# Side-chain swaps in a minibinder against a glutaredoxin-like protein

The target was a glutaredoxin-like protein from Saccharomyces.

Target sequence: MSRIIFRSIHTSRILLHDARIKLTFFSKPNCGLCDQAKEVVDDVFERKEFHDKGILLEIVNINDRRNAKWWKEYCFDIPVLHIEKVDDPRSCTKILHFLEEEDISNKIRRLQSK

Starting minibinder sequence: SRKEQRKKDLKLYMIYPKIEQKLLKELFKTADKLKAAGASKEEIEKEALKINEKYIKELEEELKDHPEMLKKLKEEQNDTTKTFIEHVVYSN

Predicted structure:
């Protein structure tokens, strides 16, 4: 099931209205570790417990000229995953380099509670 | 199995983050030094490419028994250095 919100921003206004948790995946092309980490993120989103729960995924290509500040921030640490409540930037948890499916799932569940 | 292949691939990819971190540390240190000395952007770029070649040789030594992974990681490292040049040397 596809929940690609950024392709349908205007049509998906209702879905964005319900978004509560955002995962931001910082990646770049030509990065084997990033490719493997993306598979882990995809496995998390395939879990039924997270379907239709207001969880948004954004992918940031740090090699893009518009993202040079993100590249300088994370070039030593890529791939990086942020997990946060949409309305609470202080809730942001960061995972660097090595992503594990159950670790990501637990962090999402922690934000869903309370 | 796919999960077993992923684990084997990840073990090889663990070598590269260490080399990439050394590369990036030396790139930033050298660029800062040359900027302070008044070097042109073109001179800094030239030194960045020399540093990259040094770490390509380290990658070749570490992965000499894994030629397909070596080819892939050389491309990844060259891209990292290219991006450093674009974002750090030639960026405003």
């Amino acid at each position: 099931m596809s929940r690609i919100i950024f392709r349908s921003i205007h049509t998906s206004r209702i879905l964005l209205h319900d978004a509560r948790i955002k995962l931001t995946f910082f990646s770049k092309p030509n990065c084997g570790l990033c490719d493997q980490a993306k598979e882990v993120v995809d496995d998390v989103f395939e879990r039924k417990e997270f379907h239709d729960k207001g969880i948004l995924l954004e992918i940031v290509n740090i090699n893009d000229r518009r993202n040079a500040k993100w590249w300088k921030e994370y070039c030593f640490d890529i791939p990086v995953l942020h997990i946060e409540k949409v309305d609470d930037p202080r809730s942001c948890t960061k995972i660097l380099h090595f992503l594990e499916e159950e670790d990501i799932s637990n962090k999402i569940r922690r934000l869903q509670s309370k | 199995s796919r999960k077993e292949q992923r684990k084997k691939d990840l073990k090889l990819y663990m070598i590269y983050p260490k080399i990439e971190q050394k590369l990036l540390k030396e790139l930033f240190k050298t660029a800062d030094k040359l900027k302070a000395a008044g070097a042109s952007k073109e001179e800094i770029e030239k030194e960045a490419l020399k540093i990259n070649e040094k770490y390509i040789k380290e990658l070749e030594e570490e992965l000499k028994d894994h030629p397909e992974m070596l080819k892939k990681l050389k491309e990844e490292q060259n891209d990292t250095t290219k991006t450093f040049i674009e974002h750090v040397v030639y960026s405003n």

All structures and effects described here were predicted by computation, and none was checked by experiment.

## The Trp71 surface and the helix 1 contacts

The first mutant, Val88→Ile in binder helix 3, was level by the score with its parent (the best design so far, here the starting sequence). Valine only grazed target Trp71 and Lys72, whereas the longer isoleucine rested against both. The closer contact brought no evident advantage, and the swap was not kept.

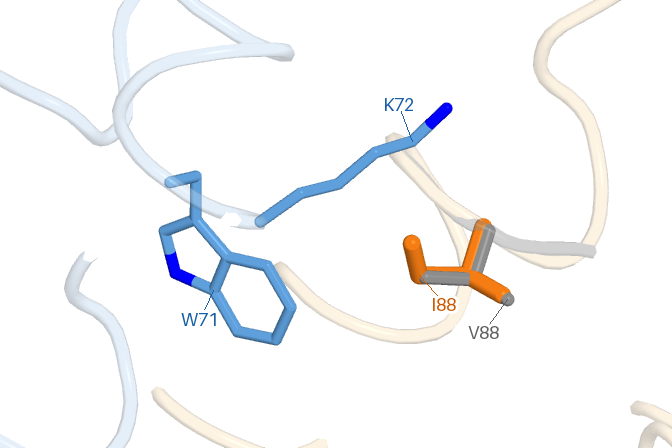
Val88→Ile beside target Trp71 and Lys72, with the old side chain in gray, the new one in orange and target residues in blue. These views use one predicted model apiece and draw its polar contacts as dashes; the discussion ignores those that don't recur across predictions.

Arg6→Glu + Leu24→Val, both in helix 1, gave a large predicted loss. Arg6 had formed salt bridges with target Glu39 and Asp43, while glutamate, sharing their charge, found no stable partner. Leu24 had spanned target Trp71, Cys75 and Phe76, but valine reached only Phe76. Binder Gln21 also lost its hydrogen bond to the Phe76 backbone, and binder Phe28 left Cys75 and Phe76, although the backbone of binder Glu75 gained a hydrogen bond to target Asn30. Charge repulsion and thinner packing were both plausible causes.

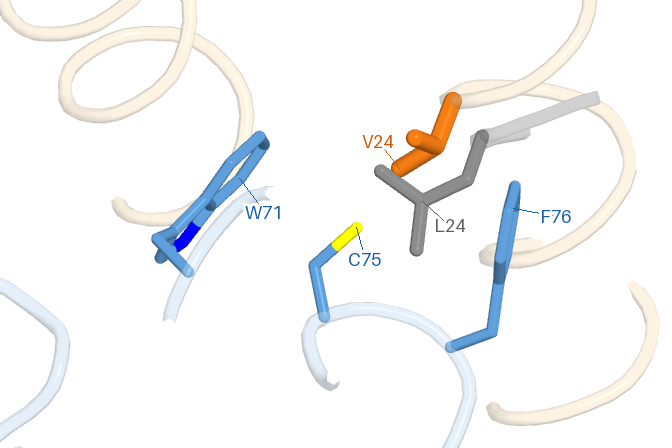
Leu24→Val with target Trp71, Cys75 and Phe76.

The predicted effect of Thr83→His, in helix 3, was neutral, and the parent stayed. Histidine lay against target Asn63 and Trp71, as threonine had. Binder Leu24 lost Trp71, and binder His87 lost its hydrogen bonds to the backbone of target Ile62 and Asn63, suggesting that these contacts were dispensable or compensated.

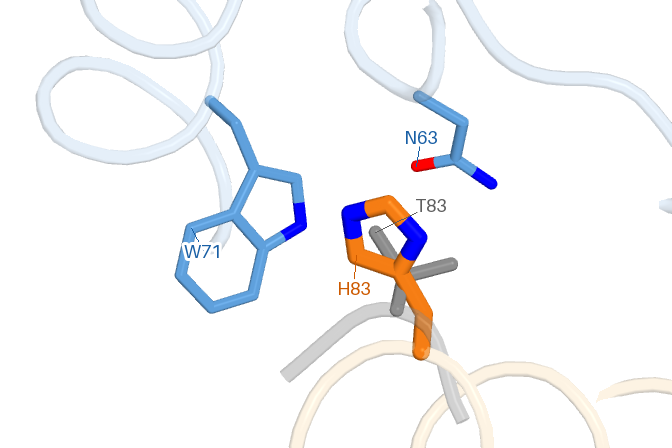
Thr83→His next to target Asn63 and Trp71.

Tyr13→Leu + His87→Phe produced a predicted gain and became the new parent. In helix 1, Leu13 retained the tyrosine's contacts with target Gly32 and Gln36 and added Leu33. In helix 3, Phe87 gave up the histidine's hydrogen bonds to the target backbone, stayed against target Ala68 and Trp71, and also packed against Asn63 and Arg65. Elsewhere, the backbone of binder Glu75 bonded to target Asn30, and binder Leu24 lost Trp71. Broader nonpolar packing may have supplied the benefit, but neither swap could be credited separately.

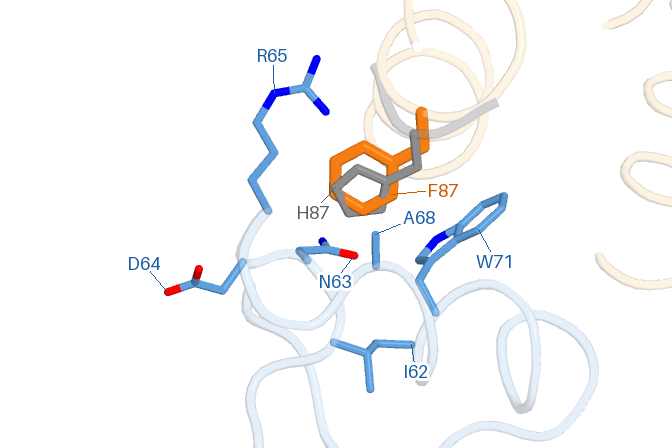
His87→Phe among target Ile62, Asn63, Asp64, Arg65, Ala68 and Trp71.

The mutant Arg6→Ala + Phe28→Ile was expected to be a weaker binder than this parent. Alanine removed the salt bridge to target Glu39 and merely brushed target Gln36. Further along helix 1, the Phe28 ring had covered target Trp71, Cys75 and Phe76, of which isoleucine retained only Phe76. Either the missing charge pair or the reduced cover of this aromatic patch could have been responsible.

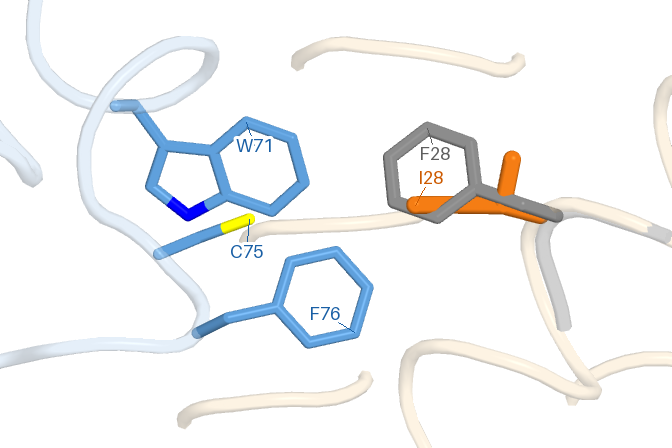
Phe28→Ile with target Trp71, Cys75 and Phe76.

## Around the Lys28 to Gly32 segment of the target

Thr80→Trp, in helix 3, had a strongly negative predicted effect. The threonine had hydrogen-bonded to target Lys28, whereas tryptophan lay against target Trp71 and Cys75. Binder Glu20 lost its salt bridge to Lys28, and binder Leu24 and Phe28 both lost Cys75, while binder Arg6 picked up target Val40. The bulky indole apparently made its contacts at the expense of its neighbors and deprived the lysine of its polar partners.

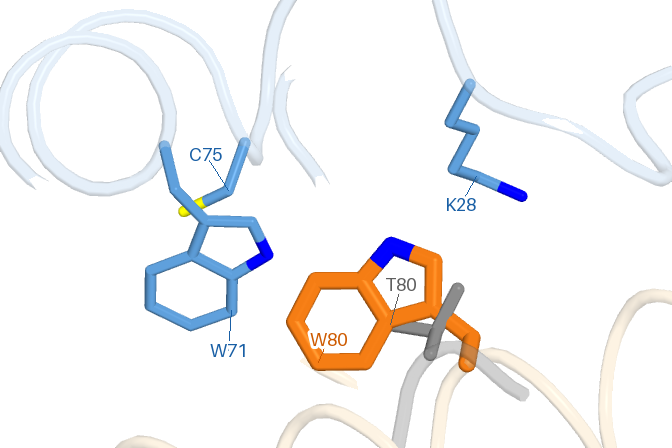
Thr80→Trp with target Lys28, Trp71 and Cys75.

Glu76→Lys, also in helix 3, was far inferior by the score. The glutamate had fitted against target Asn30 and Cys31 and hydrogen-bonded to the backbone of Gly32. The mutant could not be placed reliably, so its contacts were unknown. A lysine side chain cannot accept a hydrogen bond from a backbone amide, which offered one possible reason.

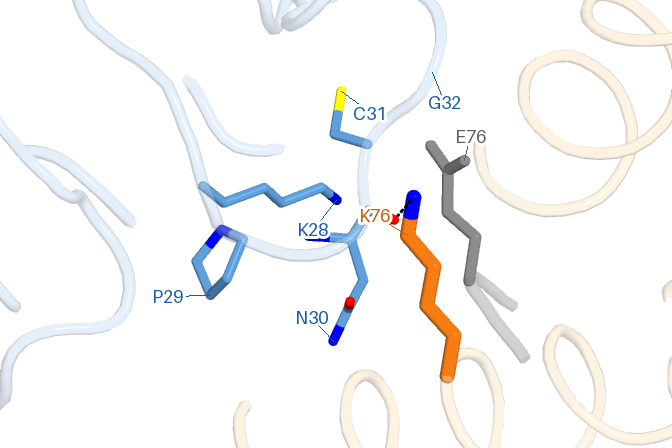
Glu76→Lys near target Lys28, Pro29, Asn30, Cys31 and Gly32.

Phe28→Leu + Glu76→Val led to a large predicted loss. Leu28 held target Phe76 but not Trp71 or Cys75, and Val76 touched target Asn30 without reaching Cys31 or bonding to Gly32. Binder Leu24 regained Trp71, but binder Leu13 parted from target Leu33, and the hydrogen bonds from binder Gln21 and Glu75 disappeared. Both sites had lost contacts, so the cost could not be assigned to one.

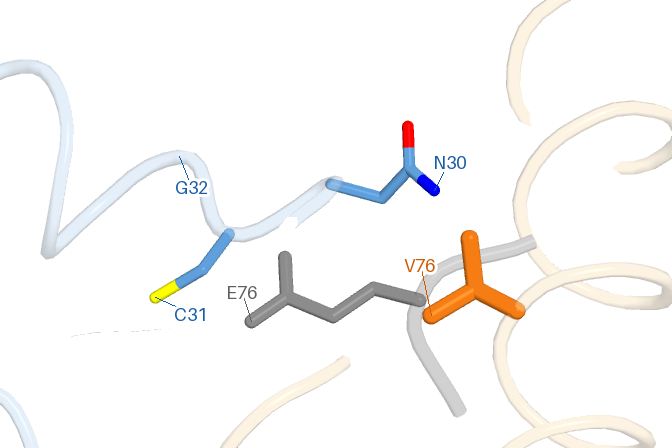
Glu76→Val beside target Asn30, Cys31 and Gly32.

With Glu76→Tyr alone, the design was expected to be a much weaker binder. Like valine, tyrosine kept only target Asn30, and the same changes followed at binder Leu13, Gln21, Leu24 and Glu75. A swap at position 76 was thus enough to disturb helix 1, perhaps because a slender hydrogen-bond acceptor at target Gly32 helped to seat the whole binder.

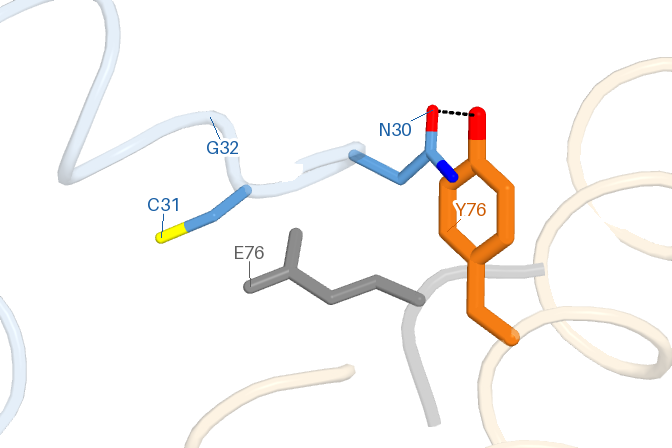
Glu76→Tyr beside target Asn30, Cys31 and Gly32.

## Target Leu33 and the Trp71 to Phe76 patch

Leu13→Tyr + Pro17→Ala, in helix 1, made no appreciable predicted difference and was not carried forward. The restored tyrosine met target Gly32, Leu33 and Gln36, just as leucine did. Ala17 lost the proline's contact with Leu33, and the backbone bond from binder Glu75 to target Asn30 lapsed. This hinted that the earlier gain owed more to Phe87 than to Leu13, though the accompanying alanine left the point unsettled.

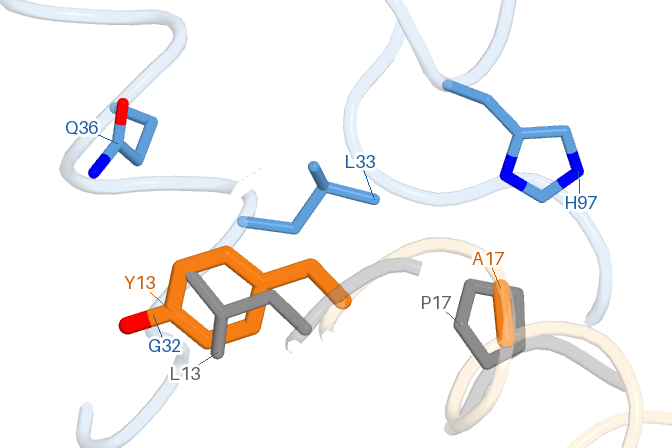
Leu13→Tyr + Pro17→Ala with target Gly32, Leu33, Gln36 and His97.

For Phe84→Gln, in helix 3, the predicted effect was strongly negative. The phenylalanine had leaned on target Trp71, and no trustworthy arrangement of the complex emerged with glutamine. A polar amide was probably a poor substitute for a nonpolar ring against the indole, although the new contacts could not be established.

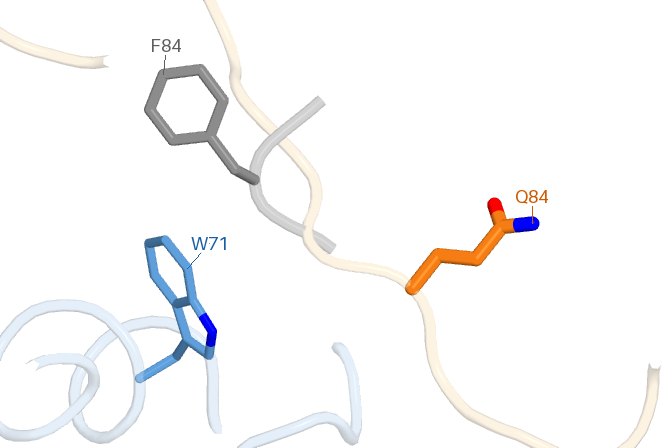
Phe84→Gln with target Trp71, the mutant superimposed on the parent's pose.

Leu24→Val, now made by itself, was far inferior to the parent by the score. Leucine reached target Cys75 and Phe76, but valine only Phe76. Binder Gln21 again lost its bond to the Phe76 backbone, and binder Phe28 lost Cys75. Valine is shorter, branches close to the main chain and is less suited to helices, so it may have loosened the whole patch. The penalty required no change at binder Arg6.

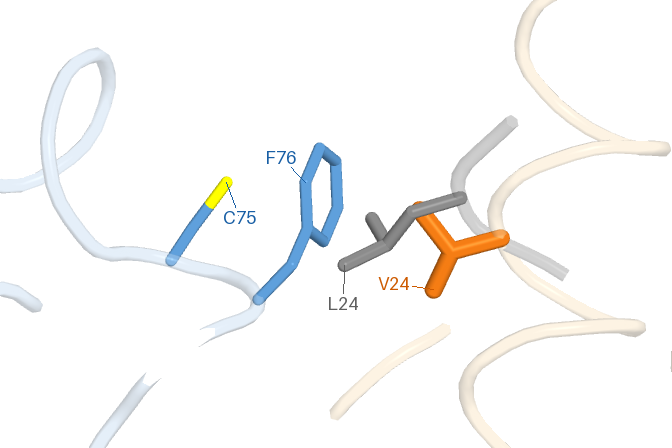
Leu24→Val next to target Cys75 and Phe76.

Phe28→Ala resulted in a predicted loss. The methyl group made no lasting contact where the ring had covered target Trp71, Cys75 and Phe76, and binder Glu75 lost its backbone bond to target Asn30. Together with the reduced reach of isoleucine and leucine, this suggested that a broad side chain was needed to span the patch.

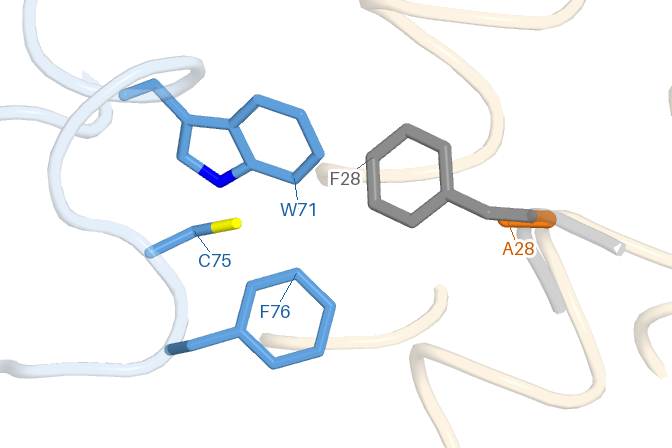
Phe28→Ala with target Trp71, Cys75 and Phe76.

Lys25→Phe, in helix 1, left the prediction essentially unchanged and was not retained. The lysine had lain against target Phe76, whereas the new ring only skimmed it. Placing one aromatic residue near another evidently did not ensure useful stacking.

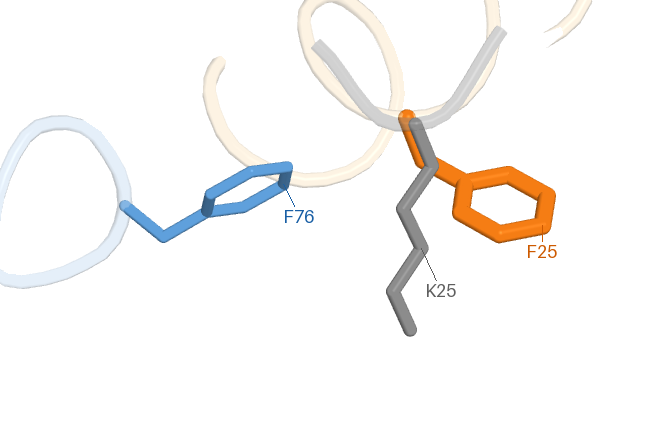
Lys25→Phe beside target Phe76.

The combination Lys25→Phe + Thr80→Trp was expected to be a far weaker binder. Phe25 had no persistent contact, and Trp80 again exchanged the hydrogen bond to target Lys28 for packing against Trp71 and Cys75. Binder Glu20 lost its salt bridge, Gln21 its backbone partner and Leu24 its contact with target Cys75. Given the two single mutants, tryptophan was the likely cause.

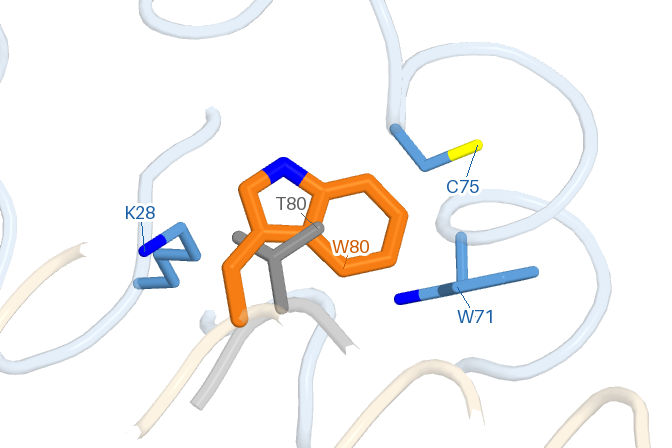
Thr80→Trp in the double mutant, with target Lys28, Trp71 and Cys75.

## Target His97, Phe98 and the Gly32 backbone

Pro17→Leu had a positive predicted effect, and this mutant became the parent. Leucine preserved the contact with target Leu33 and extended to target His97, while the backbone bond from binder Glu75 to target Asn30 was lost. Removing a proline may have eased helix 1, but alanine had also removed it, alongside Leu13→Tyr, without benefit. The longer nonpolar reach was therefore the more likely explanation.

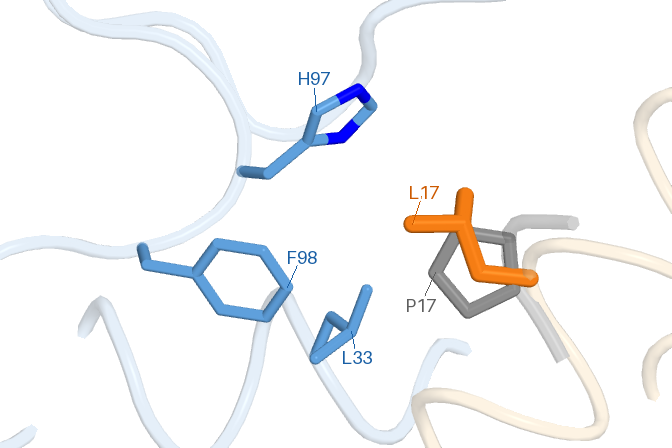
Pro17→Leu among target Leu33, His97 and Phe98.

Met14→Glu + Glu76→Gln was about equal to the parent by the score and was not adopted. In helix 1, Glu14 rested against target Phe98 as methionine had. Gln76 reproduced the contacts with target Asn30 and Cys31 and the hydrogen bond to the Gly32 backbone. Set beside lysine, valine and tyrosine, this implied that position 76 depended on shape and an acceptor oxygen more than on negative charge.

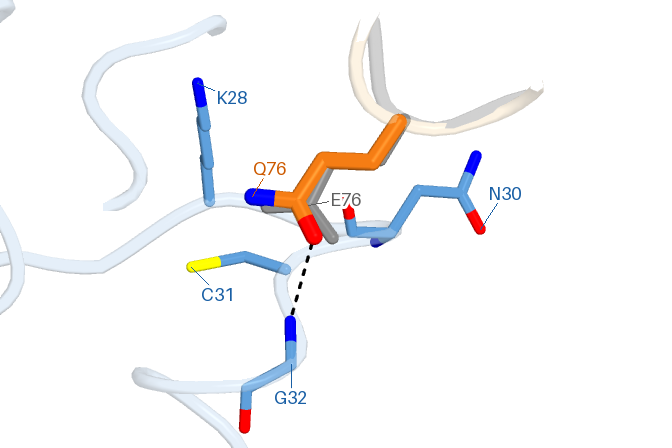
Glu76→Gln with target Lys28, Asn30, Cys31 and Gly32.

## The interface as a whole

The best design carried Tyr13→Leu + Pro17→Leu + His87→Phe. It was far superior to the starting sequence by the score, and its interface was modelled with confidence.

Final sequence: SRKEQRKKDLKLLMIYLKIEQKLLKELFKTADKLKAAGASKEEIEKEALKINEKYIKELEEELKDHPEMLKKLKEEQNDTTKTFIEFVVYSN

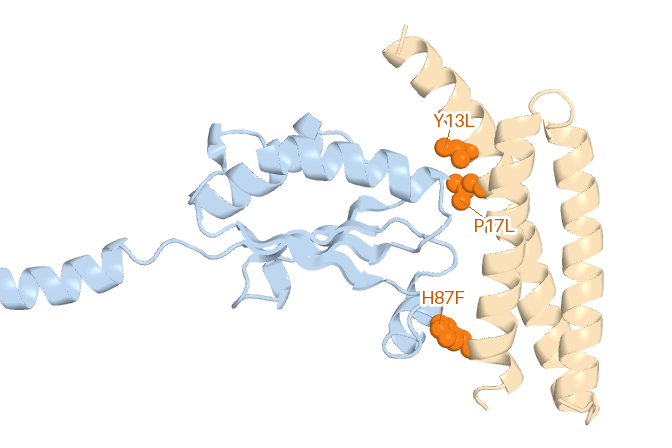
The final complex, with the target in pale blue, the binder in pale orange and the side chains that differ from the start as orange spheres.

The predictions favored broad nonpolar cover of target Trp71, Cys75 and Phe76, supplied by binder Leu24, Phe28 and Phe84 and probably helped by Phe87. They also favored a nonpolar residue at binder position 17 long enough to reach target Leu33 and His97. Around target Lys28 to Gly32 the preference was polar: glutamate or glutamine at binder position 76 to meet the Gly32 backbone, and a small hydrogen-bonding residue such as Thr80 to share Lys28 with binder Glu20.

Binder positions 13, 14, 25, 83 and 88 appeared tolerant of the residues tried, while the value of Arg6 was never isolated. The changes to avoid, according to the predictions, were shortening Leu24, removing the ring of Phe28, making Phe84 polar, crowding position 80 with tryptophan, and giving position 76 a side chain unable to keep its hydrogen bond to the target backbone.